The surface this binder covers is a patch of helices and loops, rich in methionine and edged with polar side chains. It belongs to a lysozyme inhibitor LprI-like N-terminal domain-containing protein from Asticcacaulis, and the binder is a 79-residue helical miniprotein.

Target sequence: MLRYLTLAIIVFSASEAAAQSPDCVNAMTQADMNICADRDYARADAELNRIYKQVRETLKPDAKATQLLITAQRQWIGFRDATCGLEAYPNTGGSMYGMVLTTCKTGLTDARTKDLTGILER

Starting binder: SKDIRKFAKELDKLLDKYFEYGEKNEKVPEELREKAKEVAKKYRKKGFSEELLKAIEQFFEGKLPFKELFEQYLKELRR

In silico complex, binder last:
């Protein structure tokens, strides 16, 4: 029983992440460019979620401030999606659509994180 | 504007062909490089940024990374 568990863990822990990282400075394929854009968005989204949670904790004793933050974040999500849909619209049905959309969302997400970080510094 | 929408479709067509050759591990043909120059010349007359149009020509000549072309394109979309 113990022998089977040890063997499975060793096989998966070391090699696959390093072998599948595209060169995002010099990406040469559509697939690599999309992977790089998605990875950068995931970074931005994770950081926003981290900062948002910190702001929630700072505001937690104040129910009204907390509700205002929740409402603002919901409205910001709608703003992000509509704004980036408009920016990507000229590329509808084309090879750059996904990259324009995702890159737009990354930029707005980073800007939102900056704004929310400002709340923590007050 | 109508010009940015037409440009976006023309650039997408060029890039679709570029990536097709890349997927096959084939060199970009001279015809595609010539078409890219024609697109750049057309939109230079319409007031598109010189930085973008040079980036198009340089990318299809193999002299510029795609990321730099894409960044110039985003700047044009946002003008």
């Amino acid at each position: 029983m113990l022998r089977y568990l040890t063997l499975a863990i060793i096989v998966f822990s070391a090699s696959e992440a390093a072998a599948q990282s595209p060169d995002c400075v010099n990406a040469m394929t559509q697939a690599d460019m999309n992977i790089c854009a998605d990875r950068d968005y995931a970074r931005a989204d994770a950081e926003l979620n981290r900062i948002y949670k910190q702001v929630r904790e700072t505001l937690k004793p104040d129910a009204k401030a907390t509700q205002l933050l929740i409402t603002a974040q919901r409205q910001w999500i709608g703003f992000r999606d509509a704004t980036c849909g408009l920016e990507a619209y000229p590329n509808t049905g084309g090879s750059m659509y996904g990259m324009v959309l995702t890159t737009c969302k990354t930029g707005l997400t980073d800007a939102r994180t900056k704004d929310l970080t400002g709340i923590l510094e007050r | 504007s109508k010009d940015i929408r037409k440009f976006a479709k023309e650039l997408d067509k060029l890039l679709d062909k570029y990536f097709e050759y890349g997927e096959k591990n084939e060199k970009v043909p001279e015809e595609l490089r010539e078409k890219a120059k024609e697109v750049a010349k057309k939109y230079r007359k319409k007031g598109f940024s010189e930085e973008l149009l040079k980036a198009i020509e340089q990318f299809f000549e193999g002299k510029l990374p795609f990321k730099e072309l894409f960044e110039q394109y985003l700047k044009e979309l946002r003008r």

The binder's first helix lies along the target's loop from P90 to S95, touches M96 and reaches T29 and Q30. Its fourth helix covers the target's M33, E87, M96, M99, V100 and T103. Every verdict on binding here comes from a computed assessment of a predicted structure, with nothing measured. Mutations are always in the binder, and each mutant is built from, and compared with, the best design so far.

The first mutant combines K9Q and D16S. K9 grazes the target's T92, and D16 hydrogen-bonds to its S95. The pair is predicted to be neutral, so the starting design stays. Q9 makes no lasting contact and S16 only brushes S95, but the binder's D12 gains a hydrogen bond to the S95 backbone, which may compensate.

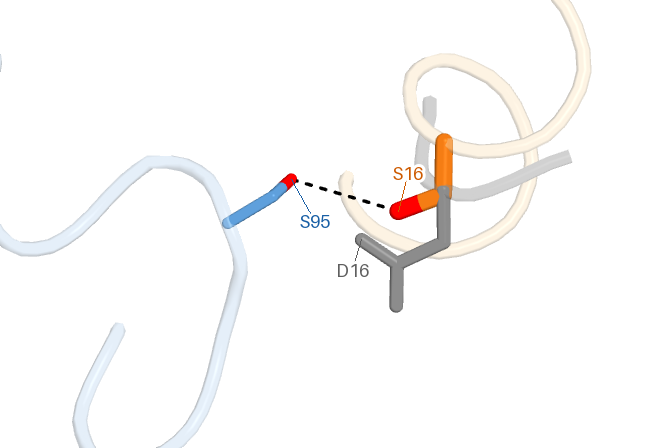
D16S beside the target's S95, with the old side chain in gray, the new one in orange and target residues in blue. In every panel, a dashed line is a polar contact in that particular model; the text goes by what most predictions agree on, which may be fewer bonds.

Next come I4P and F70H. I4 lightly touches the target's P90, while F70 rests on its M96, M99, V100 and T103. This mutant is less likely to bind, by the model. H70 keeps those neighbors and hydrogen-bonds to T103, and P4 still grazes P90. Elsewhere, the binder's D12 loses its bond to S95, and L77 gives up V100 as Y73 picks it up. Histidine may be too polar for this spot, or proline may disturb the first helix.

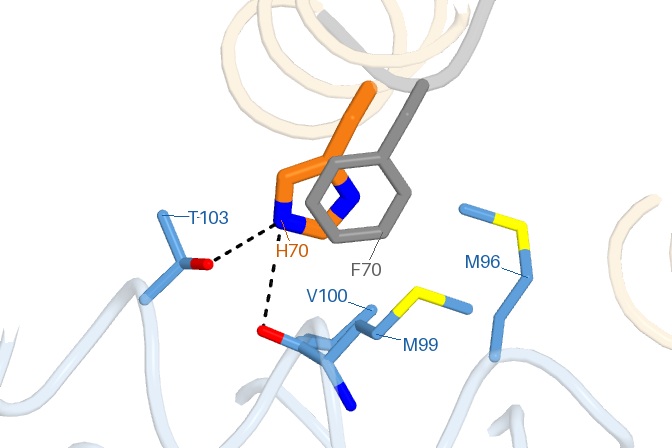
F70H with the target's M96, M99, V100 and T103.

V28I and V39L change residues with no steady target contact, and F70Y, made alongside them, adds a hydroxyl to the ring lying on the target's methionines. The combination is predicted to be strongly deleterious. I28 and L39 stay clear of the target. Y70 hydrogen-bonds to the target's V100 backbone and touches T103, but leaves M96 and M99. That lost packing could matter, as could larger side chains within the binder's fold.

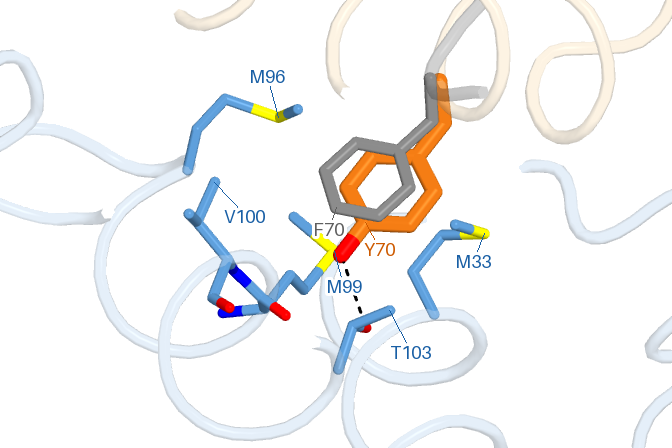
F70Y with the target's M33, M96, M99, V100 and T103.

F70Y also appears with D12S and I56L. I56 is off the interface, whereas D12 hydrogen-bonds to the target's N91, S95 and M96 backbone and sits against G94 and M96. By the model, this mutant is much less likely to bind. S12 only skims the loop, and the binder's L77 loses V100. Y70 bonds to the target's T103 and M99 backbone but no longer packs on the methionines. Serine is probably too short to stand in for aspartate, though the three mutations share the result.

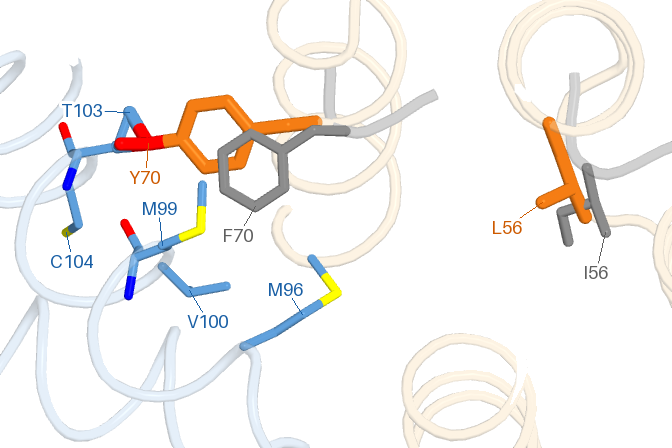
F70Y and I56L near the target's M96, M99, V100, T103 and C104.

D12E lengthens that same loop-binding acid, and F19W enlarges a ring lying on the target's T29 and Q30. Together they are predicted to be beneficial, and this becomes the best design so far. E12 keeps the bonds to the target's N91 and M96 backbone, though not to S95, while W19 spreads onto M28 and M33. The binder's K9 gains a bond to the T92 backbone, and L11 loses its packing on M96. Tryptophan's broader face plausibly covers more nonpolar surface while glutamate preserves the grip on the loop. Both carry forward.

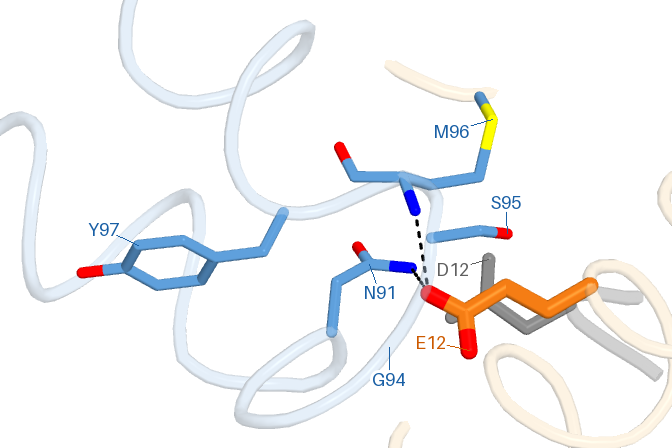
D12E with the target's N91, G94, S95, M96 and Y97.

E12Y, L74M and L77H alter both contact helices. E12 holds the target's loop, L74 touches its V100, and L77 lies across E87, P90 and V100. The mutant is far less likely to bind, by the model, which cannot place it reliably on the target. With no trustworthy contacts to read, one can only suspect that a bulky ring replaces the acid poorly, or that histidine is too polar for leucine's place.

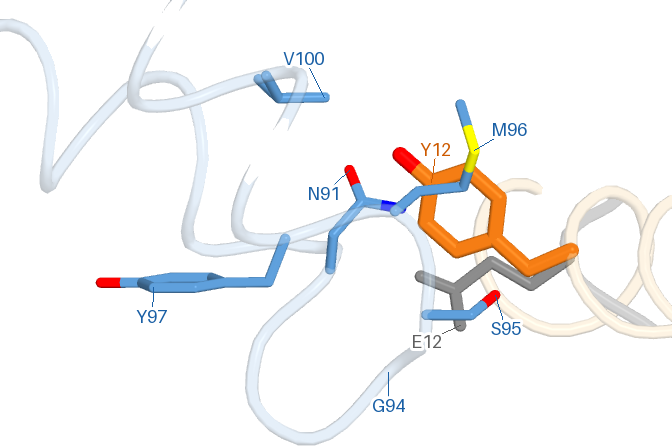
E12Y, with the mutant laid onto the earlier design's pose, near the target's N91, G94, S95, M96, Y97 and V100.

W19F restores the original ring where tryptophan spans the target's M28, T29, Q30 and M33. It comes with F70Y, at the ring covering M96, M99, V100 and T103. The pair is predicted to be deleterious. F19 loses M33, while Y70 keeps its packing and adds hydrogen bonds to T103 and the backbone of M99 and V100. Since tyrosine seems well accommodated here, the smaller ring at 19 is the likelier cause.

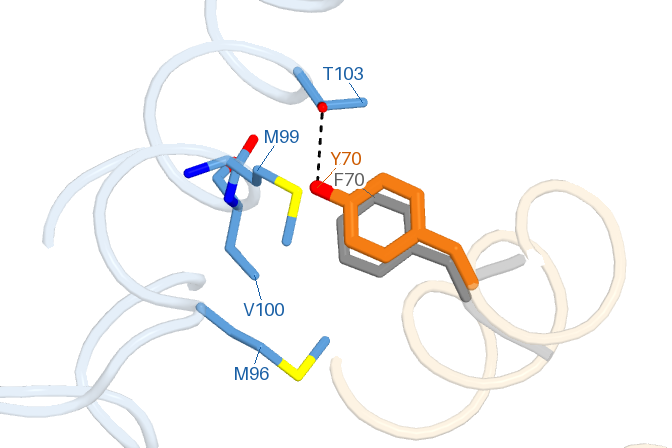
F70Y with the target's M96, M99, V100 and T103.

I4M, G22A and E23M all fall in the first helix. I4 just grazes the target's P90, and the other two residues have no regular contact. This mutant is more likely to bind, by the model, and all three mutations join the best design so far. M4 now packs against P90, while A22 and M23 remain off the target. The binder's W19 gains a hydrogen bond to Q30, F66 packs on Q30 and K67 on M33, although F70 leaves T103. Methionine's reach may help, and alanine favors a helix more than glycine does, but their effects cannot be separated.

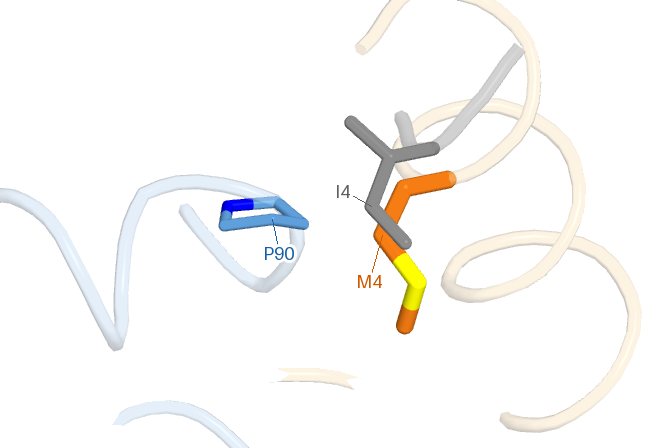
I4M beside the target's P90.

A8E, E12Q and L15R run along one face of that helix. A8 sits on the target's P90, E12 bonds to N91 and the M96 backbone, and L15 rests on M96. The set is predicted to be highly deleterious, and no dependable binding position emerges. Putting charges at two nonpolar contacts is a likely problem, and removing the charge at 12 may add to it.

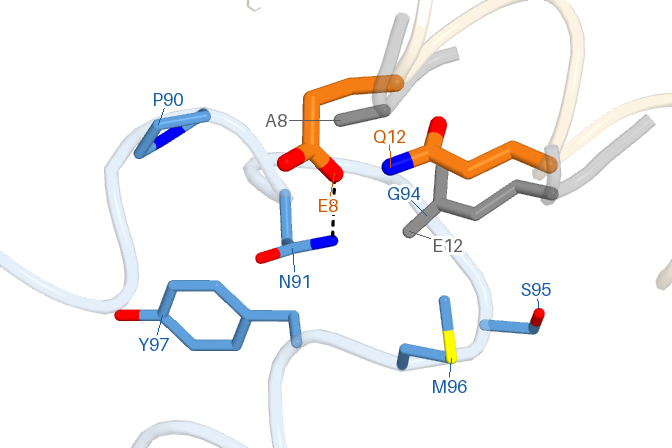
E12Q and A8E near the target's P90, N91, G94, S95, M96 and Y97.

D16E extends the acid that bonds to the target's S95, and F70H replaces a ring now lying on M33, M96, M99 and V100. The model makes this mutant much less likely to bind. E16 hardly reaches S95, and H70 retains only M99. The binder's F66 loses Q30 and K67 loses M33, though W19 picks up M28. A smaller, more polar ring probably covers the methionines poorly.

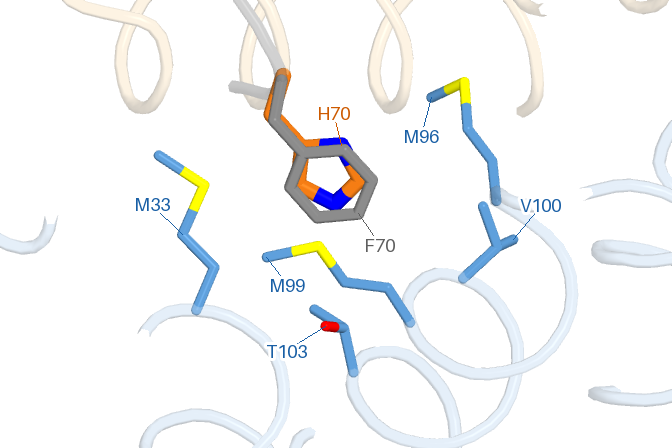
F70H with the target's M33, M96, M99, V100 and T103.

Consider R5H with F66S. R5 lies against the target's Y89 and P90, and F66 against its Q30, M33 and M99. The prediction is strongly deleterious, with no convincing placement of the binder. Serine offers little of phenylalanine's nonpolar surface and histidine lacks arginine's reach, so both ends of the interface may suffer.

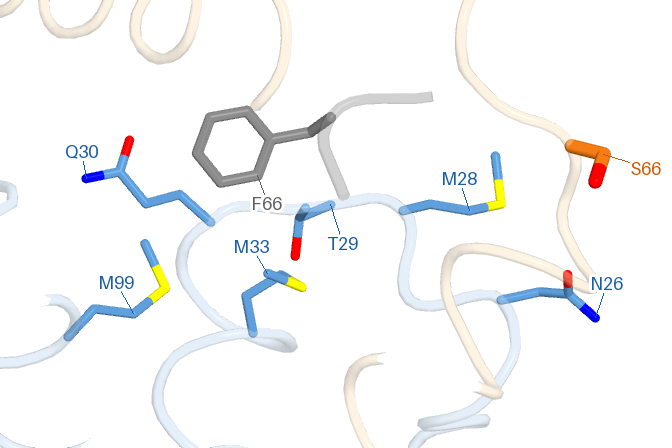
F66S, with the mutant laid onto the earlier design's pose, near the target's N26, M28, T29, Q30, M33 and M99.

Another mutant carries A8S, K9P and F70V. A8 touches the target's P90, K9 bonds to the T92 backbone, and F70 covers the methionines and V100. By the model, binding becomes far less likely. S8 and P9 both sit on P90, the T92 bond disappears, and V70 keeps the methionines but not V100. The binder's M4, R5 and D16 lose their holds on P90, Y89 and S95, despite new contacts from E12, W19 and P65. Proline may distort the first helix, and valine may be too small at 70.

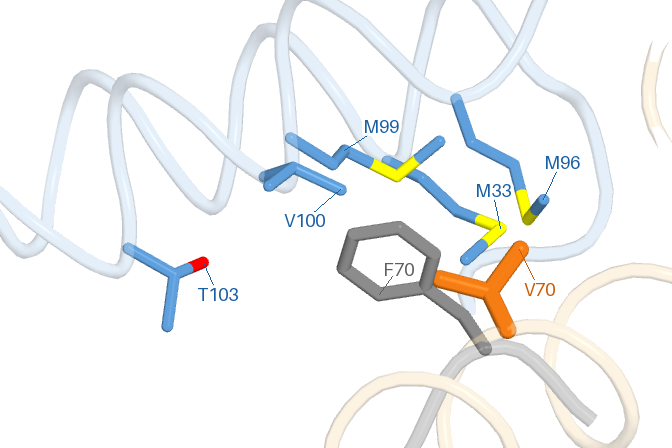
F70V with the target's M33, M96, M99, V100 and T103.

F66R puts a charge where the ring meets the target's Q30, M33 and M99, and L74Y enlarges the residue on V100. This pairing is predicted to be deleterious. R66 keeps M33 but turns toward the target's V25 and A27, bonding to their backbone, while Y74 touches V100 and T103. The binder's W19 trades Q30 for M28 and M33, M23 meets T29, and K67 loses M33. The new contacts apparently do not repay the ones given up.

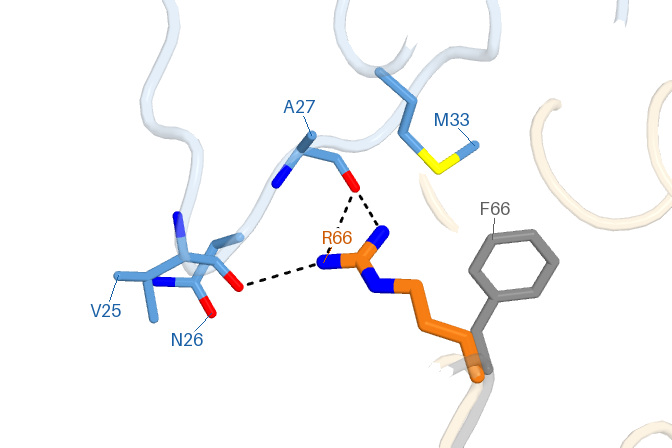
F66R, with the old binder laid onto the new pose, near the target's V25, N26, A27 and M33.

R5K shortens the basic residue on the target's Y89 and P90, and F70Y again adds a hydroxyl over the methionines and V100. The result is predicted to be neutral, leaving the best design so far unchanged. K5 keeps only P90. Y70 stays on the target's M33, M96 and M99 and bonds to T103 and the backbone of M99 and V100. Tyrosine thus seems tolerable when its ring stays packed, and the earlier losses may owe much to its companion mutations.

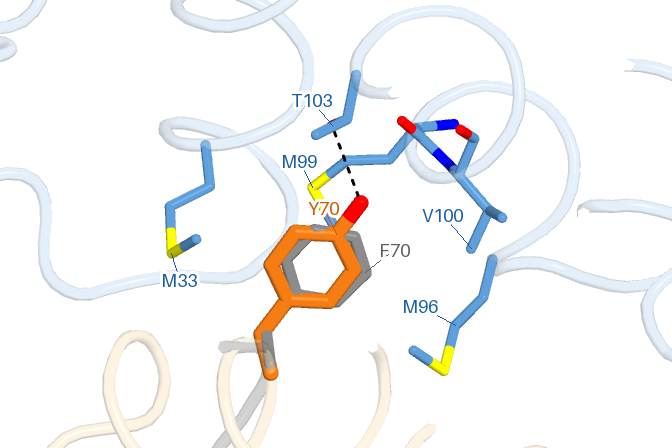
F70Y with the target's M33, M96, M99, V100 and T103.

M4L changes the residue on the target's P90, while F66D replaces the ring on Q30, M33 and M99. This mutant is much less likely to bind, by the model. L4 still packs against P90, but D66 keeps only M33, which the binder's K67 loses. Suspicion falls mainly on aspartate, a short, charged side chain facing methionines.

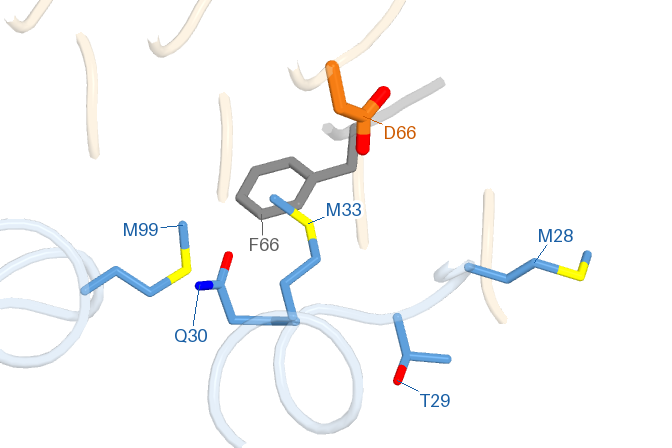
F66D with the target's M28, T29, Q30, M33 and M99.

F66M changes the same ring, and L77Q replaces the leucine on the target's E87, P90 and V100. The two are predicted to be deleterious, and the binder shifts on the target. M66 keeps M33 and M99, while Q77 exchanges its packing for hydrogen bonds to E87. The binder's M4 and A8 come off P90 and R5 off Y89, as Y18 reaches M28 and M33 and E12 bonds to the S95 backbone. Leucine may have been helping to seat the binder around P90.

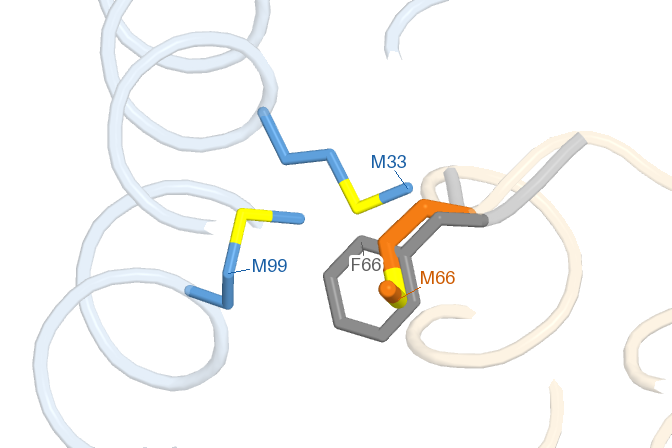
F66M, with the old binder laid onto the new pose, near the target's M33 and M99.

D16E is now paired with F70L, changing the acid on the target's S95 and the ring on its methionines and V100. The predicted effect is strongly deleterious. E16 preserves the S95 bond, but L70 touches only M99. Being hydrophobic seems insufficient at 70, where a broad ring may be needed, although a cost from D16E cannot be excluded.

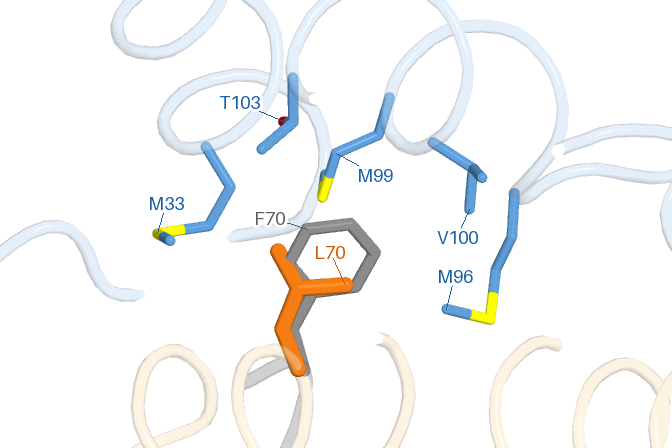
F70L with the target's M33, M96, M99, V100 and T103.

L11V shortens a residue touching the target's M96, and E12R reverses the charge that faces N91 and the M96 backbone. By the model, this mutant is far less likely to bind, and its position on the target is uncertain. Arginine donates hydrogen bonds where glutamate accepts them, so it probably mismatches the loop. Valine, less comfortable in a helix, may contribute.

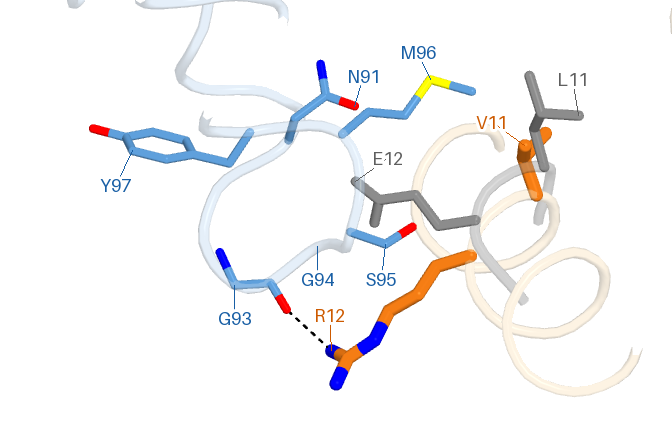
E12R and L11V near the target's N91, G93, G94, S95, M96 and Y97.

The best design overall carries I4M, D12E, F19W, G22A and E23M. It has a confidently modelled interface and is much more likely to bind than the starting design, by the model.

Final binder: SKDMRKFAKELEKLLDKYWEYAMKNEKVPEELREKAKEVAKKYRKKGFSEELLKAIEQFFEGKLPFKELFEQYLKELRR

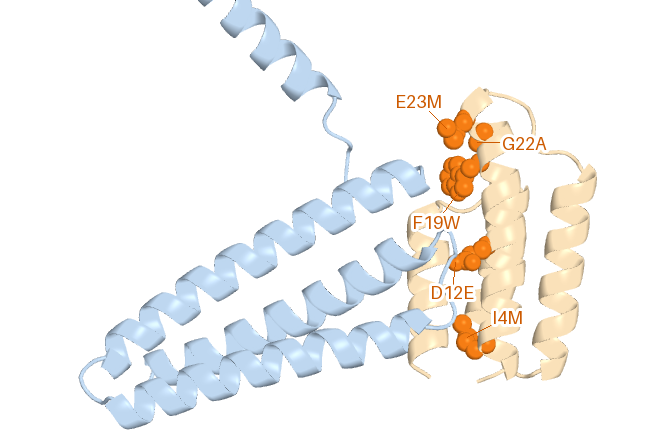
The whole final complex, with the target in pale blue, the binder in pale orange and side chains that differ from the start as orange spheres.

For this target, the predictions favor broad nonpolar cover beside a polar anchor, with the caution that every mutant changed several residues at once. Aromatic rings belong over the target's M33, M96, M99 and V100: phenylalanine at binder position 66, and phenylalanine or possibly tyrosine at 70. Tryptophan is preferred at 19, by the target's T29 and Q30. The anchor is an acid at binder position 12, glutamate in the best design, accepting hydrogen bonds from the target's N91 and M96 backbone. Binder positions 9 and 16 look more forgiving.

Around that core, the favored design keeps leucines at 11 and 15 on the target's M96 and at 74 and 77 on its V100, with M4, R5 and A8 against its P90. The binder's Y73 bond to N91 and R78 salt bridge to E87 are also present, though never varied. The predictions argue against small or charged residues at 66, histidine or aliphatic residues at 70, losing the acid at 12, proline in the first helix, and trading nonpolar packing for extra hydrogen bonds.